# Variants of a minibinder against a Xanthomonadaceae host attachment protein

Target sequence: MRRIPRGTWVLVADGASARLFTNIGGENGQVVLHQEAAIALDPKEGEMPAILPPEVNAKEAEEAGFAREMARRLNEHALHSRFQHLVLAADPQTLGQMRPLLHEEVRSRLLVEVPKNYTNLRREQIEQALAPDF

Starting minibinder: SEEDAREEAEEVLGVFREAGIMMPVSGVESFVREVFRRVFGDVDEPELEELIKLMKEAYQDVSPLNFLRILGKALLKIKRRRQ

Co-folded model of the target and the binder:
């Protein structure tokens, strides 16, 4: 893993949720994450999960919509220069859905894509997973 | 039991939907206070302050879904003690 500068945004996501951290790490290059925001997929009113087929078309549409919203928010923040470096960690499907939607301003700040779903890990486990190789 | 777990999940989801889907770190305390107020009304401040401490730690450490699960279990525990 490359060194992650202090102030780097770390977005950890899957098709239903996302966690946004900043790296507030120390002088040793250690990764210390502070969670700034969390987002979860909002079930549509009137469209109950129990009514839909279990994960075929409705779930994929919801996850694609969530990926689109995440990309939109990243694009907006990048265009306002709110971060200079980004790590994007998500399962391969979510990454594939987001990647074509990312603005060049996001792409230019992207240090690494990590094709792993870390959303259910504790903060310390995410820190360890992102630790630099020395 | 499975029925208790379902009731817990429905209770937390109901409150979560009313609060919205986005929660910045600066909103955690206000969110917990509003959830507590909606479930219990204007009640014992010590239980609320302990809950806020718990949820601030959980917010940093666990996933959004686990955050809501922890909150729901804590609210249910308080509710059961008051019955």
């Amino acid at each position: 893993m490359r060194r992650i500068p202090r102030g780097t945004w770390v977005l950890v996501a899957d098709g239903a949720s996302a966690r946004l951290f900043t790296n507030i790490g120390g002088e040793n290059g250690q990764v210390v994450l502070h969670q700034e925001a969390a987002i979860a997929l909002d079930p549509k009113e009137g469209e109950m999960p129990a009514i839909l087929p279990p994960e075929v078309n409705a779930k994929e549409a919801e996850e694609a919509g969530f990926a689109r919203e995440m990309a939109r928010r990243l694009n907006e923040h990048a265009l306002h220069s709110r971060f200079q470096h980004l790590v994007l960690a998500a399962d391969p499907q979510t990454l594939g859905q987001m990647r074509p939607l990312l603005h060049e301003e996001v792409r230019s700040r992207l240090l690494v894509e990590v094709p792993k779903n870390y959303t259910n890990l504790r903060r310390e486990q995410i820190e360890q997973a992102l630790a630099p190789d020395f | 039991s499975e029925e208790d777990a379902r009731e817990e999940a429905e209770e937390v989801l109901g409150v979560f939907r009313e609060a919205g889907i986005m929660m910045p770190v600066s909103g955690v305390e206000s969110f917990v206070r509003e959830v507590f107020r909606r479930v219990f009304g204007d009640v014992d401040e010590p239980e609320l302050e302990e809950l806020i401490k718990l949820m601030k730690e959980a917010y940093q450490d666990v996933s959004p879904l686990n955050f809501l699960r922890i909150l729901g279990k804590a609210l249910l525990k308080i509710k059961r003690r008051r019955q």

All structures and binding outcomes described here come from prediction, not from measurement.

## Round 1: M22S

Carrying M22S, the binder is predicted to bind less well than the starting design, which remains the current lead. Met22, on the binder's strand, rests against target Ile39, whereas the variant cannot be placed reliably. Serine is probably too small and polar to cover that hydrophobic side chain.

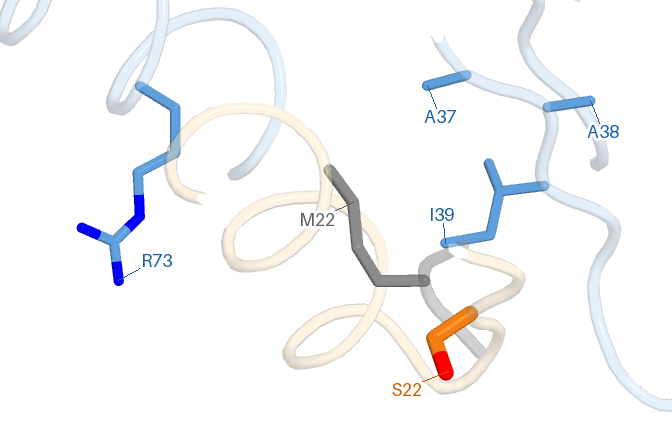
M22S near target Ala37, Ala38 and Ile39, with the old side chain gray, the new one orange and target residues blue. Each close-up shows one of several predicted models, with close polar atoms joined by dashes; the text follows the consensus of the predictions, so the two can differ.

## Round 2: R17Q, I21T and D61I

With R17Q, I21T and D61I in place, the modeled binder underperforms the current lead. Binder Arg17 has no regular partner, but Ile21 pairs with the backbone of target Ala40 and touches Asp42, while binder Asp61 forms a salt bridge with target Arg123. Isoleucine cannot make that bridge, although the uncertain model singles out no swap.

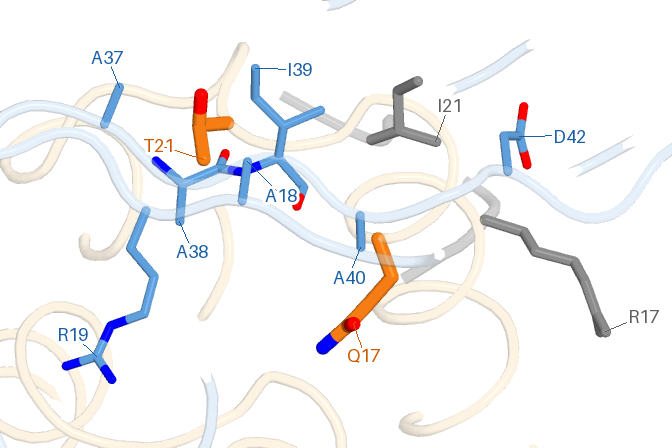
I21T and R17Q, overlaid on the earlier pose, near target Ala40 and Asp42.

## Round 3: Q60S

When Q60S is modeled, the complex is destabilized. Gln60, in binder helix 3, lies against target His34 and Gln35 and hydrogen-bonds to the latter's backbone. No dependable arrangement emerges with serine, which is presumably too short to make these contacts.

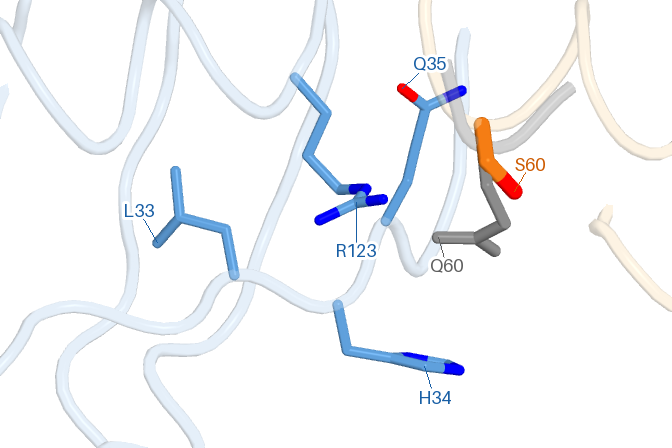
Q60S beside target His34, Gln35 and Arg123.

## Round 4: R17K, V25M and V62R

Carrying R17K, V25M and V62R, the binder is impaired in predicted binding. Val25 in binder helix 2 meets target His34 and Glu36, and the backbone of binder Val62 hydrogen-bonds to target Arg19. Methionine may crowd the first site and arginine may repel Arg19, but the variant's placement is too doubtful to tell.

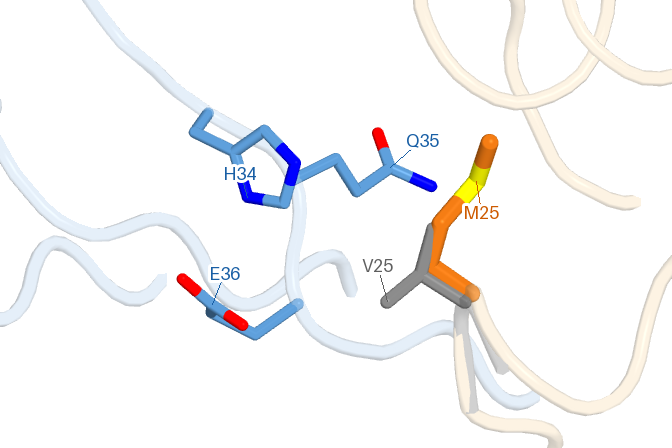
V25M beside target His34, Gln35 and Glu36.

## Round 5: V25L, Q60E and D61V

With V25L, Q60E and D61V in place, the binder is expected to underperform the current lead, and its position is unresolved. Leucine adds bulk beside target His34, glutamate cannot donate a hydrogen bond to the target Gln35 backbone, and valine removes the charge facing target Arg123. Any of these could contribute.

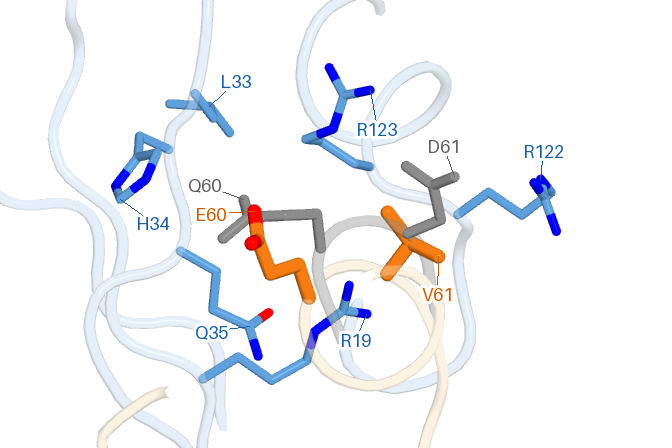
Q60E and D61V, overlaid on the earlier pose, near target Gln35 and Arg123.

## Round 6: I21Y

When I21Y is modeled, the complex is greatly stabilized, and the variant becomes the current lead. This binder loop residue keeps its backbone pairing with target Ala40 and its contact with Asp42, and adds a hydrogen bond to Asp42. The gain may reflect that bond, or a better fit for a large side chain without isoleucine's beta branch.

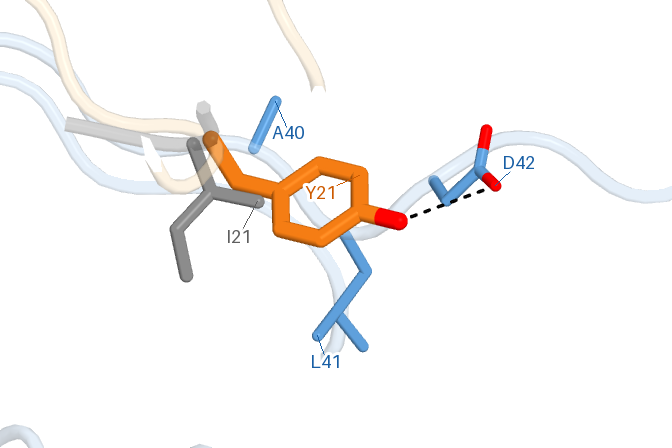
I21Y beside target Ala40, Leu41 and Asp42.

## Round 7: Q60M

Carrying Q60M, the binder is severely impaired in predicted binding relative to the current lead. Methionine reaches target His34 and Gln35 but loses the hydrogen bond to the Gln35 backbone. Together with Q60S, this suggests that the position needs both length and a hydrogen-bond donor.

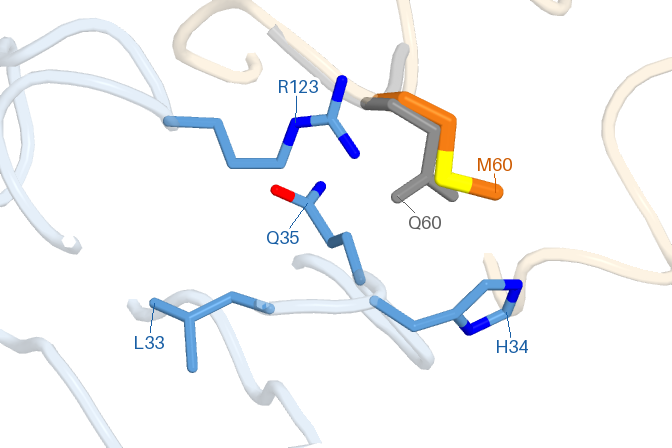
Q60M beside target His34 and Gln35.

## Round 8: V25R, Y59Q and P64I

With V25R, Y59Q and P64I in place, the binder falls far below the current lead in the prediction. Three contact sites change together: binder Val25 against target His34 and Glu36, binder Tyr59 against target Gln35 and Ala37, and binder Pro64 against target Arg19, Ala38 and Ala40. No trustworthy complex results, and the effects cannot be separated.

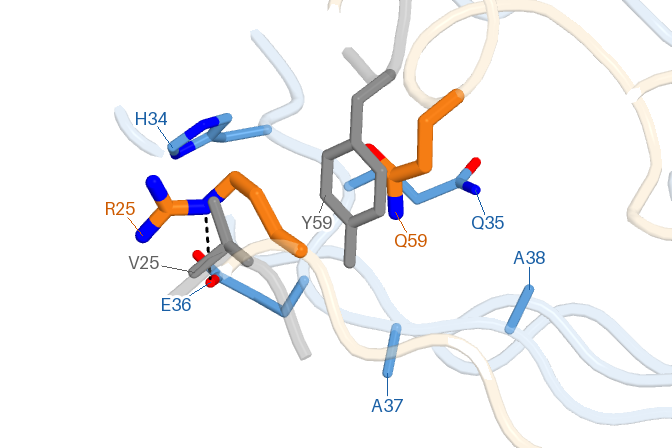
V25R and Y59Q along target His34 to Ala38.

## Round 9: R17I and L65Y

When R17I and L65Y are modeled, the complex is destabilized. Isoleucine removes the salt bridge that binder Arg17 now makes with target Asp42. In binder helix 4, Leu65 only grazes target Ala40, whereas Tyr65 also reaches target Ser17, Asp42 to Lys44, and Glu47. The binder shifts and its Tyr21 no longer rests on Asp42, so the added contacts may come at the expense of better ones.

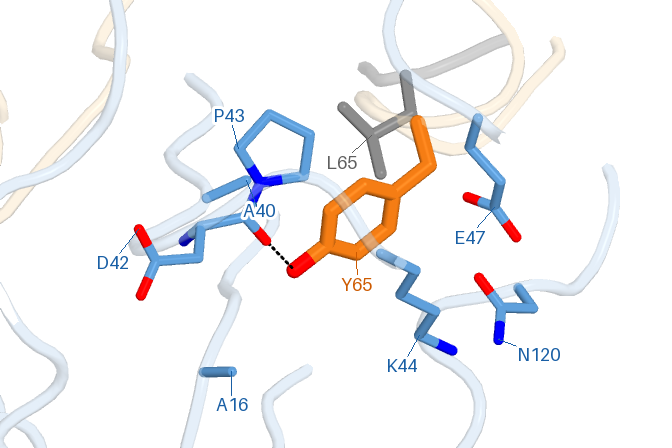
L65Y near target Ala40, Asp42, Pro43 and Lys44.

## Round 10: F16K and Q60N

Carrying F16K and Q60N, the binder is predicted to bind far less well than the current lead, with no clear docking arrangement. Lysine puts a charge where Phe16 of binder helix 1 covers target Ala40, and asparagine shortens the amide's reach toward target Gln35. Either could be costly.

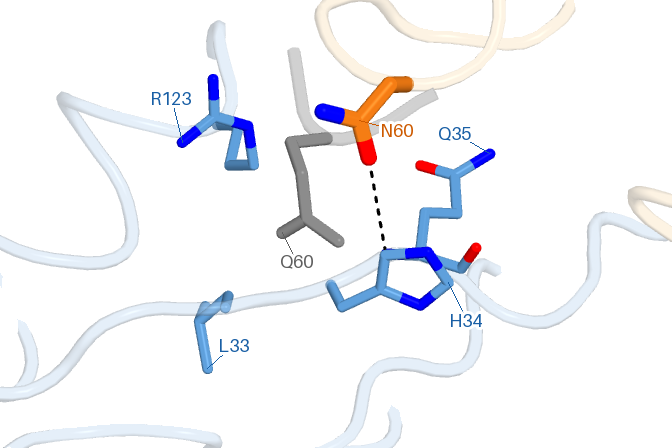
Q60N beside target His34 and Gln35.

## Round 11: Y21I, M22V and S63A

With Y21I, M22V and S63A in place, the modeled binder greatly underperforms the current lead and cannot be positioned reliably. Reversing the swap from round 6 probably explains part of this. Valine also shortens the side chain facing target Ile39, and alanine removes a hydroxyl near target Asn120.

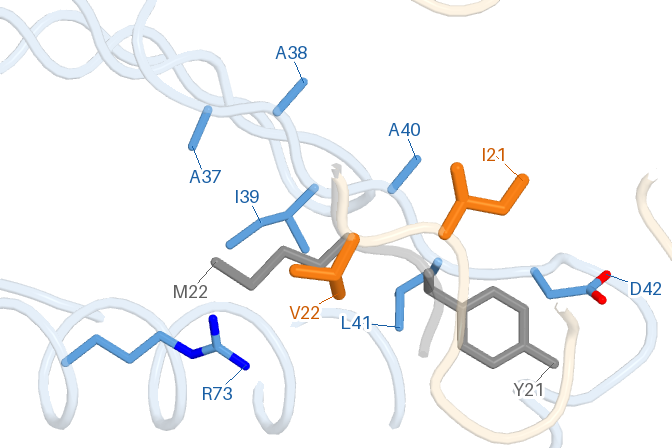
Y21I and M22V near target Ile39, Ala40 and Asp42.

## Round 12: Y21A

When Y21A is modeled, the complex is strongly destabilized. Alanine keeps none of tyrosine's contacts with target Ala40 and Asp42, not even the backbone pairing. The binder moves, drawing its Phe16 off target Ala40 and its Pro64 off target Ala38. Bulk at position 21 appears to hold the wider interface in place.

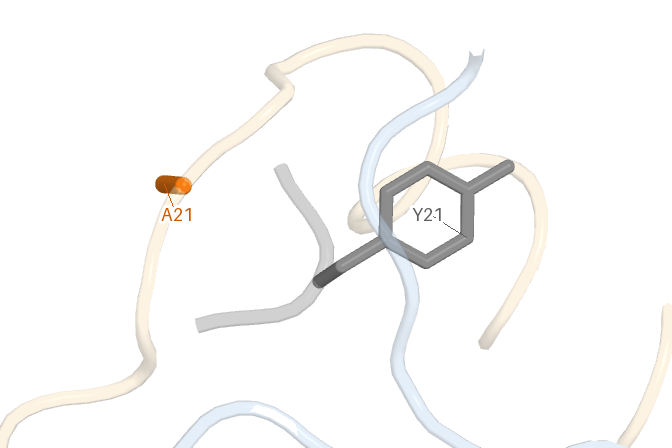
Y21A, with the earlier binder overlaid on the new pose and no target residue close enough to draw.

## Round 13: R17K

Carrying R17K, the binder is essentially unchanged in predicted binding, and the swap is not kept. The salt bridge from binder helix 1 to target Asp42 disappears and lysine finds no lasting partner, suggesting that this bridge contributes little.

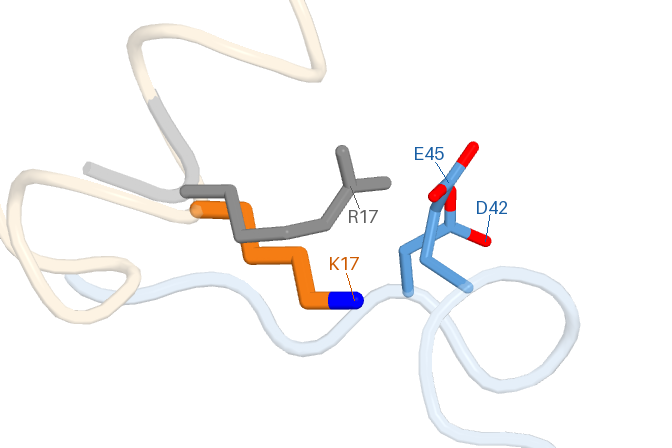
R17K near target Asp42 and Glu45.

## Round 14: E10R and M23I

With E10R and M23I in place, the binder is predicted to outperform the current lead and replaces it. In binder helix 1, Glu10 has no regular partner, whereas Arg10 forms a salt bridge with target Glu45. On the binder strand, Ile23 keeps the backbone pairing with target Ala38, and its beta branch may favor strand geometry. Binder Tyr59 and Gln60 also gain hydrogen bonds to target Ala38 and Arg123, respectively. Neither swap is tested alone.

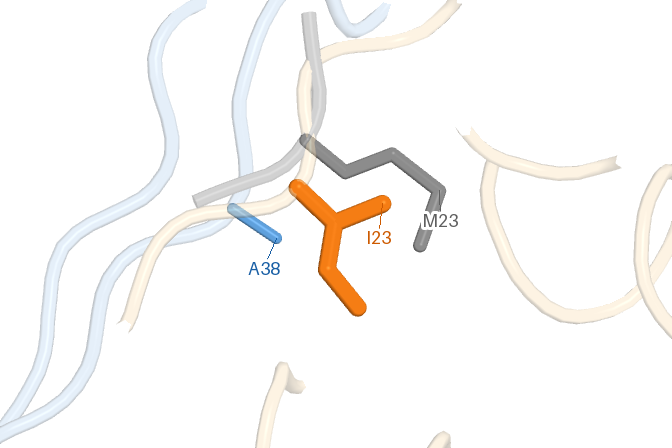
M23I beside target Ala38.

## Round 15: L65W and R69L

When L65W and R69L are modeled, the complex is destabilized. In binder helix 4, Leu65 brushes target Pro43, and Arg69 brushes target Met48 and Leu52. Neither replacement holds a contact. Binder Asp61 also trades contacts with target Arg122 and the Arg123 backbone for a salt bridge to Arg123. These changes do not clearly explain the loss.

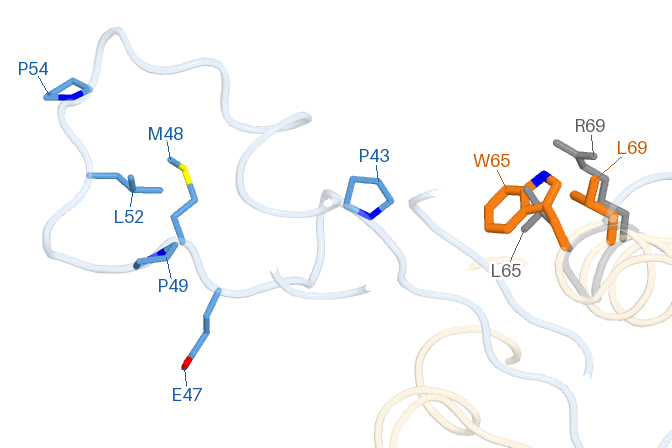
L65W and R69L near target Pro43, Met48 and Leu52.

## Round 16: S63V

Carrying S63V, the binder is greatly impaired in predicted binding. Ser63, in a binder loop, sits lightly against target Arg19, Thr119 and Asn120. Valine settles against Thr119, while binder Gln60 and Asp61 lose hydrogen bonds to target Arg123. The bulkier, nonpolar side chain may displace this part of the binder.

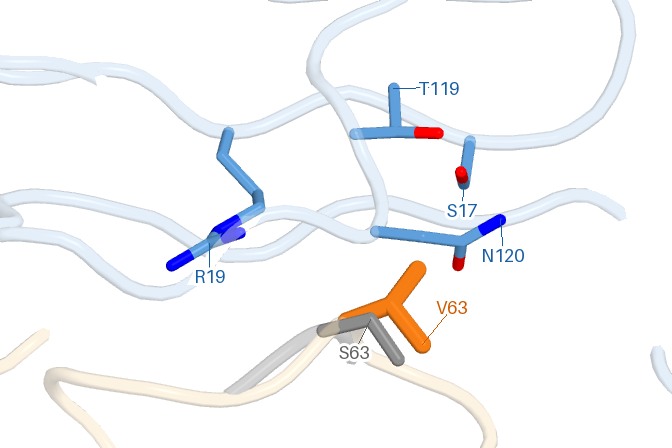
S63V near target Arg19, Thr119 and Asn120.

## Round 17: G14S

With G14S in place, the modeled binder roughly matches the current lead, which is retained. Neither residue at this helix 1 position engages the target. Among other small changes, binder Tyr21 loses its hydrogen bond to target Asp42, hinting that the bond is dispensable.

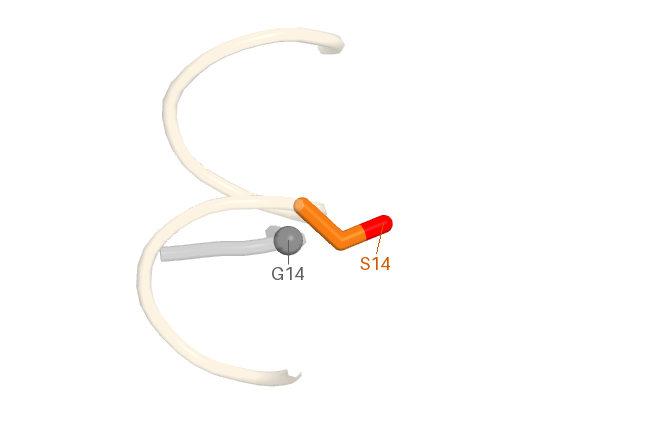
G14S, with no target residue close enough to draw.

## Round 18: R69P

When R69P is modeled, the complex is destabilized. Proline rests on target Met48, which arginine only skims, but binder Asp61 exchanges its hydrogen bonds to the target Arg123 backbone for a salt bridge. Proline lacks a backbone amide hydrogen and may distort binder helix 4.

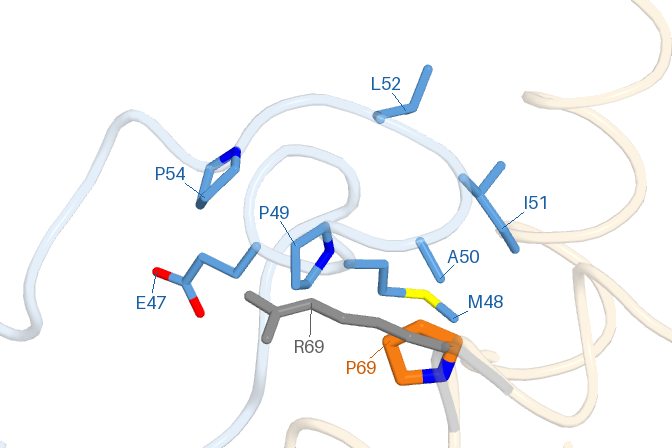
R69P near target Met48, Pro49 and Leu52.

## Round 19: E8I, G14S and Y21L

Carrying E8I, G14S and Y21L, the binder is improved in predicted binding and becomes the current lead. Binder positions 8 and 14 have no regular target contact before or after. Leu21 keeps the backbone pairing with target Ala40 and lies against Asp42 without hydrogen-bonding to it, suggesting that shape matters more than tyrosine's hydroxyl. G14S alone is about neutral, but the effects of E8I and Y21L cannot be separated.

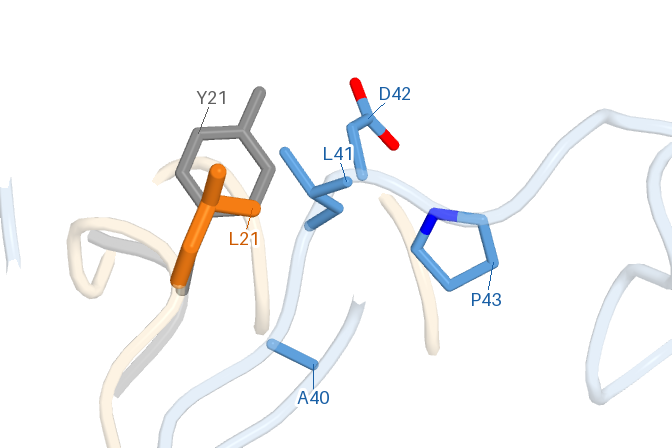
Y21L beside target Ala40, Asp42 and Pro43.

## The resulting design

The round 19 variant is the best overall and is predicted to bind far better than the start, from which it differs by E8I, E10R, G14S, I21L and M23I.

Final sequence: SEEDAREIAREVLSVFREAGLMIPVSGVESFVREVFRRVFGDVDEPELEELIKLMKEAYQDVSPLNFLRILGKALLKIKRRRQ

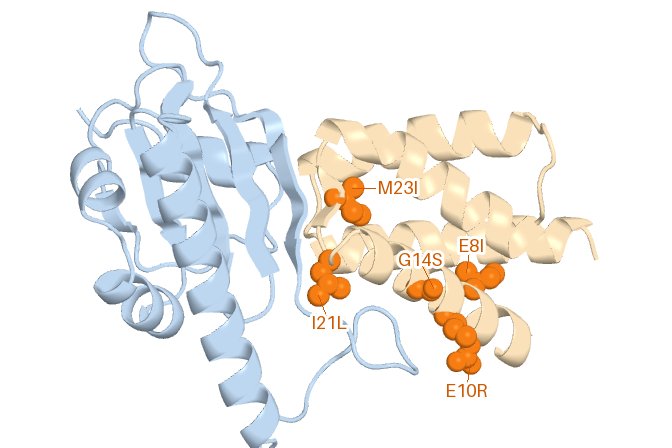
The final complex, with the target pale blue, the binder pale orange and side chains that differ from the start as orange spheres.

## What this target wants from a binder

The predictions favor a binder whose positions 21, 23 and 25 pair, backbone to backbone, with target Ala40, Ala38 and Glu36. Position 21 does best with a large side chain lacking a beta branch, such as leucine or tyrosine, against target Asp42. Hydrophobic side chains flank this pairing: binder Met22 covers target Ile39, while binder Phe16, Val25 and Pro64, tested only in combinations, cover neighboring surfaces, as does Tyr59.

On the polar side, the models favor binder Gln60 reaching the target Gln35 backbone and a small Ser63 beside target Asn120, and every lead retains Asp61 facing target Arg123. Binder Arg10, which can reach target Glu45, is favored jointly with Ile23.

The predictions disfavor alanine or isoleucine at binder position 21, serine at 22, serine or methionine at 60, valine at 63 and proline at 69. Large aromatics at 65 also appear only in poorer variants, though never alone, and adding contacts does not by itself improve predicted binding.